Biochemist: The target is a cyanobacterial protein containing a DUF5615 domain.

Target sequence: MRILLDECAPRPLKRELADYEIRTVTEMGWSGKKNGALLRLMNQEGFTVLLTTDQNLRYQQNLEQMDVAVIVLIAPSNRLADLVPLIPGVRDVLRTITSGQVVEVGAEQNVGEVER

Starting binder, a 94-residue minibinder: DEKEEKEKKEMKEIRRILRELAKEFRLKNGLKENPTFVIIRNGGGIIVYITYRDKGFPDILEPIAKYNDLKEAIKDLKRELRRSKREHRRRRRQ

The predicted pose of the binder on its target:
Amino acid sequence: MRILLDECAPRPLKRELADYEIRTVTEMGWSGKKNGALLRLMNQEGFTVLLTTDQNLRYQQNLEQMDVAVIVLIAPSNRLADLVPLIPGVRDVLRTITSGQVVEVGAEQNVGEVER
Amino acid sequence: DEKEEKEKKEMKEIRRILRELAKEFRLKNGLKENPTFVIIRNGGGIIVYITYRDKGFPDILEPIAKYNDLKEAIKDLKRELRRSKREHRRRRRQ
Repeated sequence: MRILLDECAPRPLKRELADYEIRTVTEMGWSGKKNGALLRLMNQEGFTVLLTTDQNLRYQQNLEQMDVAVIVLIAPSNRLADLVPLIPGVRDVLRTITSGQVVEVGAEQNVGEVER
Repeated sequence: DEKEEKEKKEMKEIRRILRELAKEFRLKNGLKENPTFVIIRNGGGIIVYITYRDKGFPDILEPIAKYNDLKEAIKDLKRELRRSKREHRRRRRQ
């Protein structure tokens, strides 16, 4: 299983999944690639999971064709501190995720206590 | 296009409800860490569950429900949220 971390997510998030083979969009040289183009590149390079913060996904039919599944992080910001709490849920999903699935992982937020 | 905008609104509402349910679950079980909610999209349907991890306890995955469409999900999850809030209020008044 090769995981691709979307460019809108902070690179240090990779460390929370260091036991997996994980790469960033930036480190692959794929910055700025749009959804369809990104999925084709993932298929060509053997990436099967996209880890993203983009909540407006419209991929479902293309995902099955490209042998890709998507995990969407539902957080108040893209800051590392807001994303790290979701990693236990991401690990649970990774055990069962299959091609063509879009899986959203989120958590409770206390609006007055959330840091940017 | 209209279908896409409606689906966006329905998913936003589902996320809002699940965030509140995760809060009620944390309070009910005295958890230090915020539990996470998980939504699996499958065609027009969804599967929803809450997961959490507590120090000194094994990982627990609790599936909440499966729904064939988003309207059904919203209706049922709202009912569950109202029930959970009623229970929380009762415990506070003891």

Where does it sit?

Structural biologist: Its first strand pairs with the target's strand from Val102 to Gly106, while its first helix reaches the target's Ile74 and Glu108. The target's helical stretch from Pro85 to Arg95 lies alongside. Every structure and binding outcome here is computed, not measured. Each trial alters the baseline, the best binder so far, and only an improvement replaces it.

Biochemist: Which way does affinity move with glutamate in place of Arg19 and leucine in place of Phe37?

Structural biologist: Sharply downward in the prediction, with no reliable pose. The binder's helical Arg19 lies against the target's Glu108, and its strand residue Phe37 against the target's Ile74, Gly106 and Ala107. Charge repulsion or lost aromatic packing could be responsible.

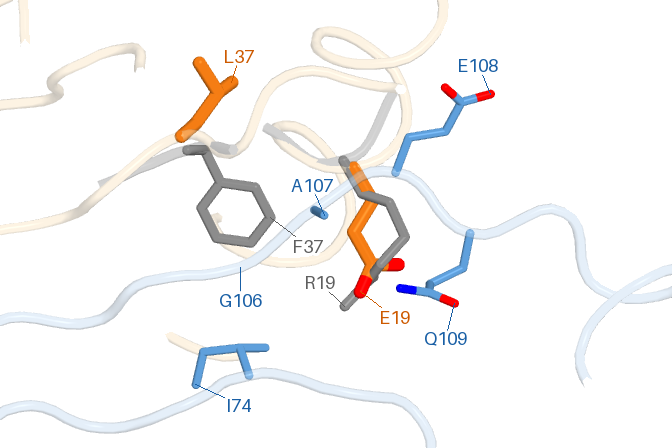
Leu37 and Glu19 on the earlier pose near the target's Ile74 and Glu108, with old side chains gray, new ones orange and target residues blue. These views use one predicted model apiece and draw its polar contacts as dashes; only those that persist from model to model count as bonds in the text.

Biochemist: Does tyrosine in place of Glu24 improve or worsen binding?

Structural biologist: It improves predicted binding and joins the baseline. Neither side chain at this first-helix position holds a target contact, so the contacts leave the gain unexplained.

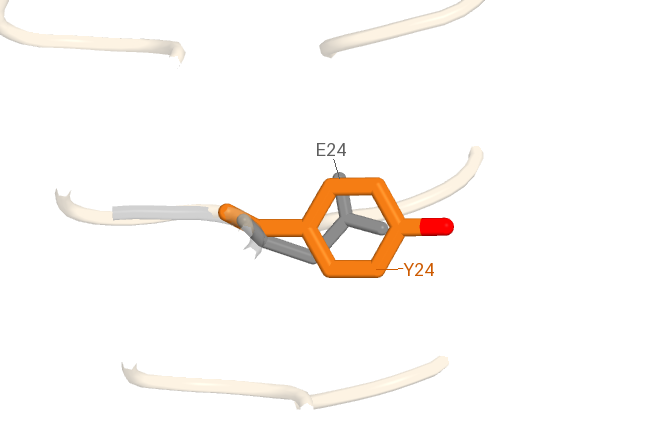
Tyrosine in place of Glu24, with no target residue close enough to draw.

Biochemist: Is it bad news to put histidine in place of Asn34 and alanine in place of Ile39?

Structural biologist: Yes, predicted binding collapses, leaving no dependable pose. The binder's loop residue Asn34 rests on the target's Glu108, while Ile39 packs against the target's Glu104 and pairs with its backbone. Alanine offers less packing and favors strands less, but either substitution could be the cause.

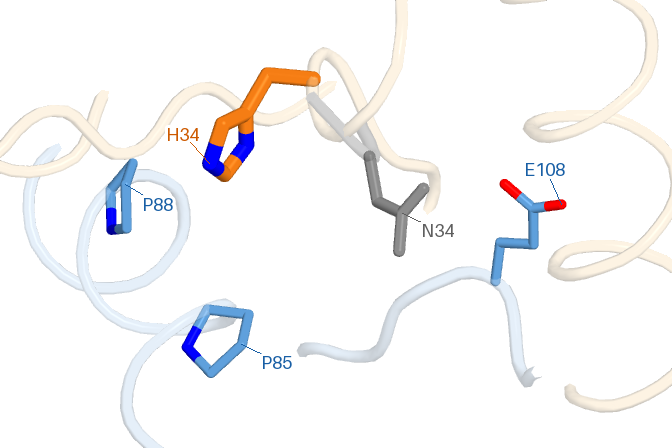
His34 on the earlier pose, near the target's Pro85, Pro88 and Glu108.

Biochemist: Does glutamate in place of Arg19 do anything alone?

Structural biologist: Yes, it greatly weakens predicted binding, and the pose becomes uncertain. Arginine lies against the target's Glu108 and Gln109, so reversing its charge probably brings repulsion. This substitution could account for the first trial's loss, leaving the effect of Leu37 unknown.

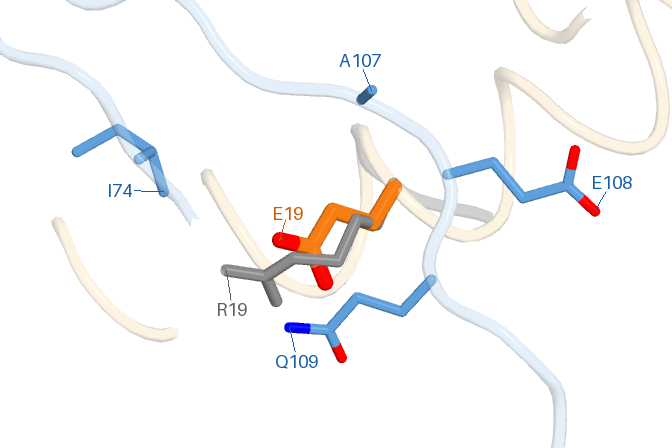
Glu19 on the earlier pose, near the target's Glu108 and Gln109.

Biochemist: Where does affinity go with aspartate in place of Thr36 and tyrosine in place of Ile40?

Structural biologist: Far down, as modelled, without a credible pose. Both sit in the binder's first strand, Thr36 against the target's Leu86 and Ile40 against its Val103. A charge or a bulky ring might fit poorly on these hydrophobic neighbors.

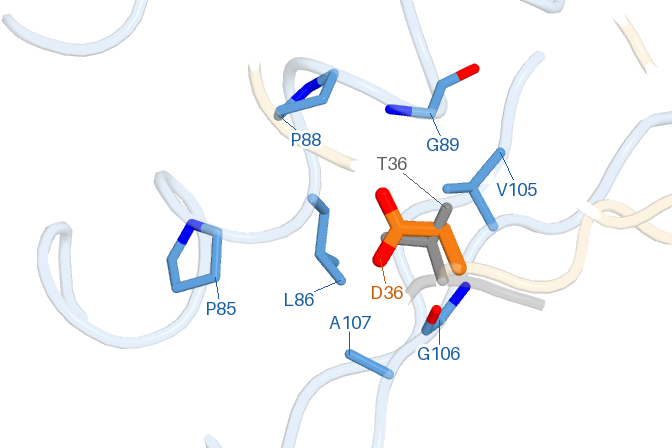
Asp36 on the earlier pose, near the target's Pro85, Leu86 and Gly89.

Biochemist: Does phenylalanine in place of Tyr49 help or hurt?

Structural biologist: It hurts predicted binding badly. Tyrosine, in the binder's second strand, only grazes the target's Val93, and phenylalanine keeps no steady contact. The hydroxyl seems to matter, though these contacts do not show why.

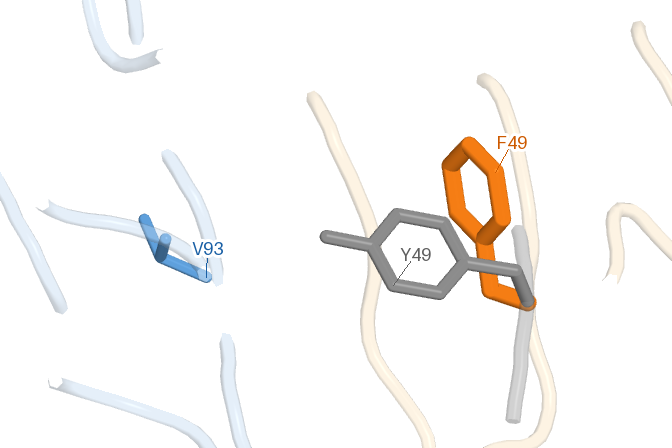
Phenylalanine in place of Tyr49, with the target's Val93.

Biochemist: Is asparagine in place of Arg41, with lysine in place of Arg53, bad news?

Structural biologist: Yes, the predicted loss is large. The binder's Asn41 keeps the backbone hydrogen bond to the target's Val102 but loses arginine's packing there. In a binder loop, Lys53 gives up arginine's salt bridge to the target's Asp92, and the binder's Thr36 also leaves the target's Leu86. Either shortened side chain could be responsible.

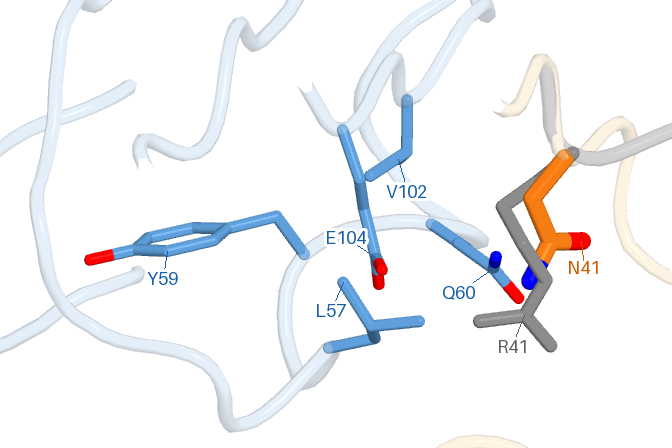
Asparagine in place of Arg41, near the target's Leu57, Val102 and Glu104.

Biochemist: Does aspartate in place of Asn34 affect binding?

Structural biologist: Yes, it weakens predicted binding severely, and no pose is trustworthy. Asparagine rests against the target's Glu108. Aspartate is nearly the same shape but negative, which points to repulsion.

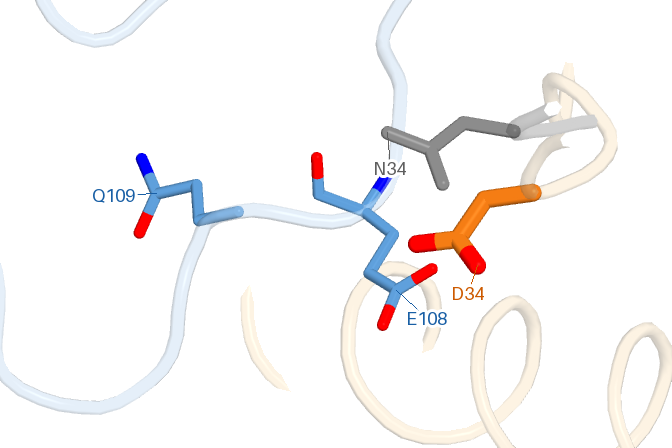
Asp34 on the earlier pose, near the target's Glu108 and Gln109.

Biochemist: Which direction does affinity take with glutamate in place of Asp59?

Structural biologist: Steeply downward in the prediction. This binder loop aspartate forms a salt bridge with the target's Arg95, despite the target's Asp92 nearby. With glutamate the pose differs, and the residue merely brushes the target's Pro88. The charge is unchanged, so length may matter.

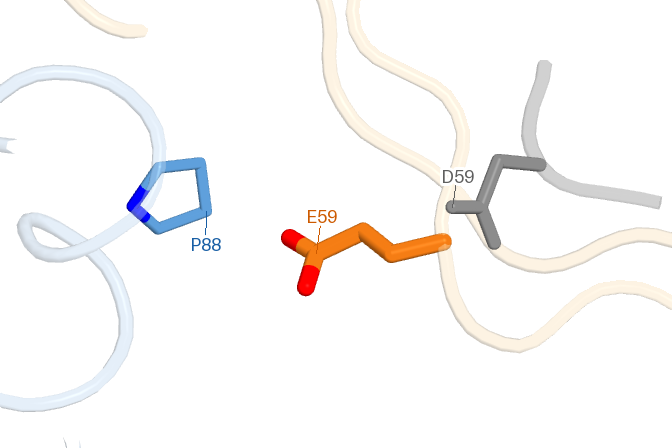
Glutamate in place of Asp59 near the target's Pro88, with the old binder laid onto the new pose.

Biochemist: Is binding better or worse with histidine in place of Ala22?

Structural biologist: Much worse, as computed, with no convincing pose. The binder's helical alanine just reaches the target's Glu108, and there may be no room for a ring.

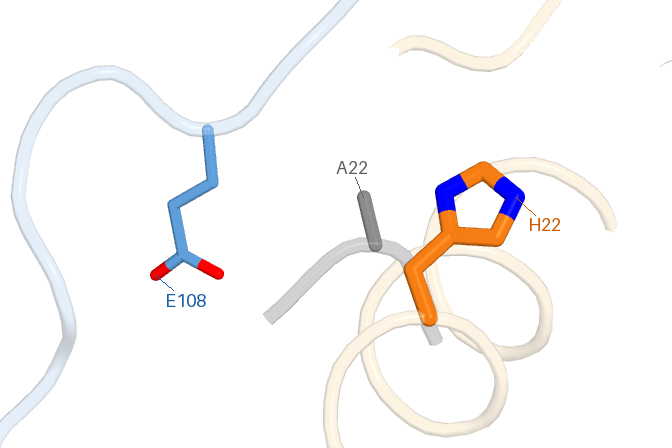
Histidine in place of Ala22, with the target's Glu108.

Biochemist: Is it bad news to have glutamine in place of Glu4 and tyrosine in place of Thr51?

Structural biologist: Yes, predicted binding falls a long way, and the pose is unresolved. The binder's helical Glu4 forms a salt bridge with the target's Arg58, and its second-strand Thr51 hydrogen-bonds to the target's Asp92. Lost charge or added bulk could explain it.

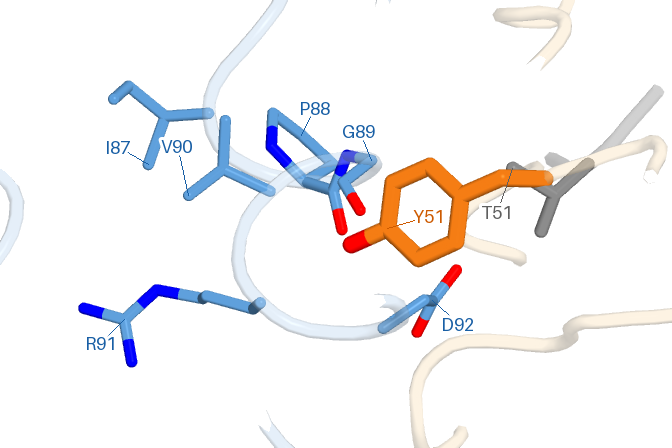
Tyr51 on the earlier pose, near the target's Gly89 and Asp92.

Biochemist: Does tyrosine in place of Arg19 change anything?

Structural biologist: Yes, it weakens predicted binding, though less than glutamate does. Tyrosine hydrogen-bonds to the target's Ile74 backbone and packs on its Ala107 and Glu108, but loses its Gln109, and the binder's Thr36 leaves the target's Leu86. Together, the variants suggest that positive charge suits this position.

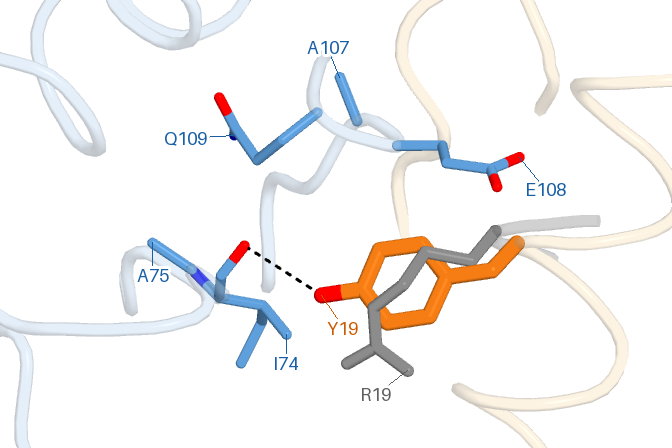
Tyrosine in place of Arg19, near the target's Ile74, Ala107 and Glu108.

Biochemist: How does affinity move with glutamine in place of Glu4 and tyrosine in place of Arg15?

Structural biologist: Downward in the prediction. The binder's Gln4 holds the target's Arg58 by a hydrogen bond instead of a salt bridge. Along the same helix, Tyr15 trades arginine's packing on the target's Ile74 and salt bridge to Glu104 for packing on Gly106 and Ala107. The pose shifts, and the binder's Ile39 loses its packing on the target's Glu104. Either lost charge pair may matter.

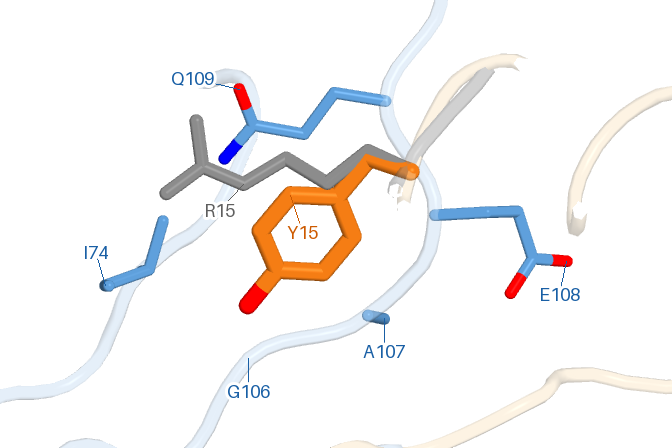
Tyrosine in place of Arg15 near the target's Ile74, Gly106 and Ala107, with the old binder laid onto the new pose.

Biochemist: Does arginine in place of Lys23, with isoleucine in place of Thr51, improve or worsen binding?

Structural biologist: It worsens predicted binding. The binder's helical Arg23 keeps lysine's packing on the target's Glu108 and adds a hydrogen bond involving backbone. Ile51 only skims the target's Gly89 and Asp92. Losing threonine's hydrogen bond to that aspartate is a plausible cause, though not isolated.

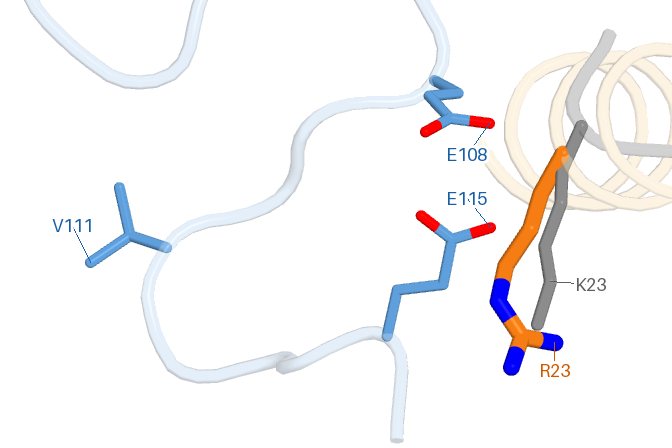
Arginine in place of Lys23, near the target's Glu108, Val111 and Glu115.

Biochemist: Is arginine in place of Lys23 bad news alongside threonine in place of Asn34?

Structural biologist: No, it is good news in the prediction, and both enter the baseline. The binder's Arg23 still packs on the target's Glu108, while Thr34 touches the target's Ala107 as well as Glu108. A small, uncharged side chain may suit that spot, but the credit cannot be divided.

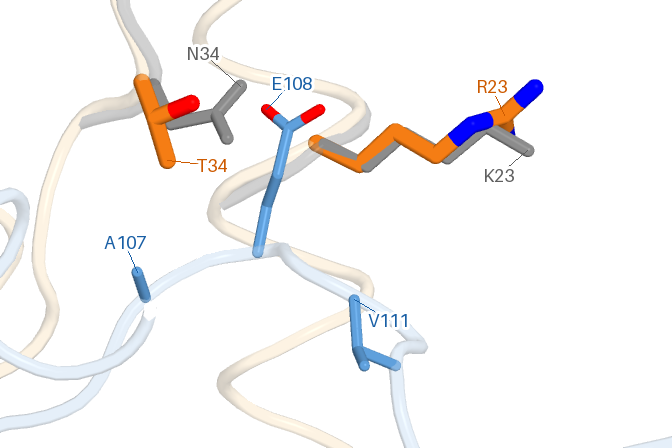
Thr34 and Arg23 near the target's Ala107, Glu108 and Val111.

Biochemist: Does leucine in place of Thr36 do anything?

Structural biologist: Yes, it strengthens predicted binding and is carried forward. Threonine packs on the target's Leu86 and Gly89, whereas leucine spans its Leu86 and Ala107. The binder's Arg53 also gains packing on the target's Pro88. The longer side chain may fill the space better.

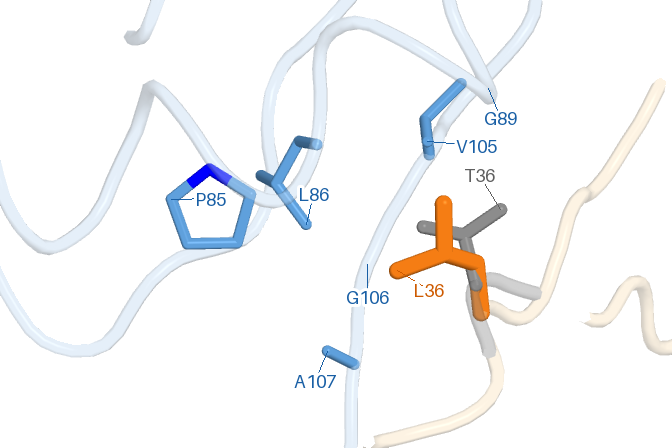
Leucine in place of Thr36, near the target's Leu86, Gly89 and Ala107.

Biochemist: Which way does affinity go with asparagine in place of Leu36 and leucine in place of Phe57?

Structural biologist: Upward in the prediction, so both are kept. The binder's Asn36 exchanges leucine's contacts for hydrogen bonds to the target's backbone at Pro85, Gly89 and Gly106, and packing on Gly89 and Val105. The binder's Arg53 leaves the target's Pro88. Satisfying those backbone groups could explain the gain. Binder loop position 57 has no steady target contact before or after, but may still contribute.

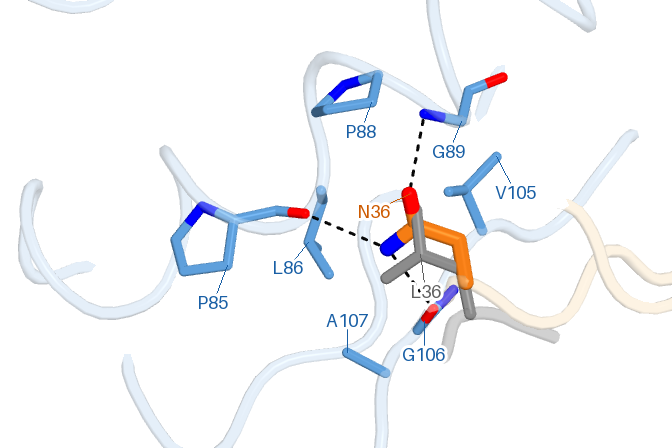
Asparagine in place of Leu36, near the target's Pro85, Gly89, Val105 and Gly106.

Biochemist: Which design is best overall?

Structural biologist: That last one, with Arg23, Tyr24, Thr34, Asn36 and Leu57. Its modelled interface is confident, and its predicted binding far exceeds the starting binder's.

Final sequence: DEKEEKEKKEMKEIRRILRELARYFRLKNGLKETPNFVIIRNGGGIIVYITYRDKGLPDILEPIAKYNDLKEAIKDLKRELRRSKREHRRRRRQ

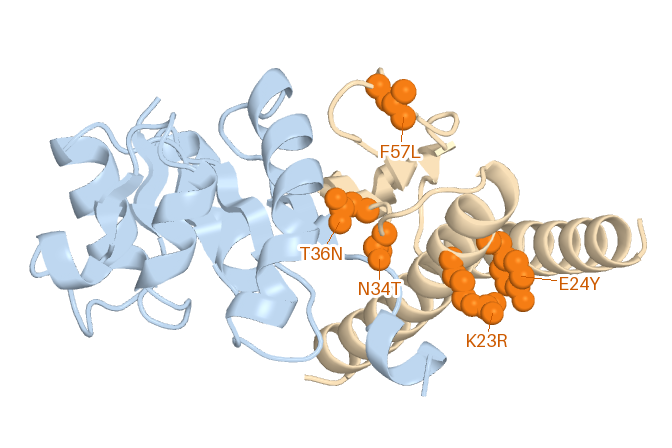
The final complex, with the target pale blue, the binder pale orange and side chains differing from the start as orange spheres.

Biochemist: So what does this target want from a binder?

Structural biologist: The predictions favor a strand paired with the target's Val102, Glu104 and Gly106 through the binder's Arg41, Ile39 and Phe37, with hydrophobic Val38 and Ile40 against the target's Val93 and Val103. Binder position 36 does well with leucine for packing or, together with Leu57, asparagine for backbone hydrogen bonds.

They also favor positive side chains at binder positions 15, 19, 23 and 26, around the target's Glu104 and Glu108, and a small, neutral residue at 34. The binder's Tyr49 and Thr51 offer hydroxyls near the target's Asp92, with Tyr49 hydrogen-bonding to it in the final model, and the binder's Asp59 pairs with the target's Arg95. In the binder, the predictions argue against negative charge at 19 or 34, a ring at 22, removing the hydroxyl at 49, and lengthening the acid at 59.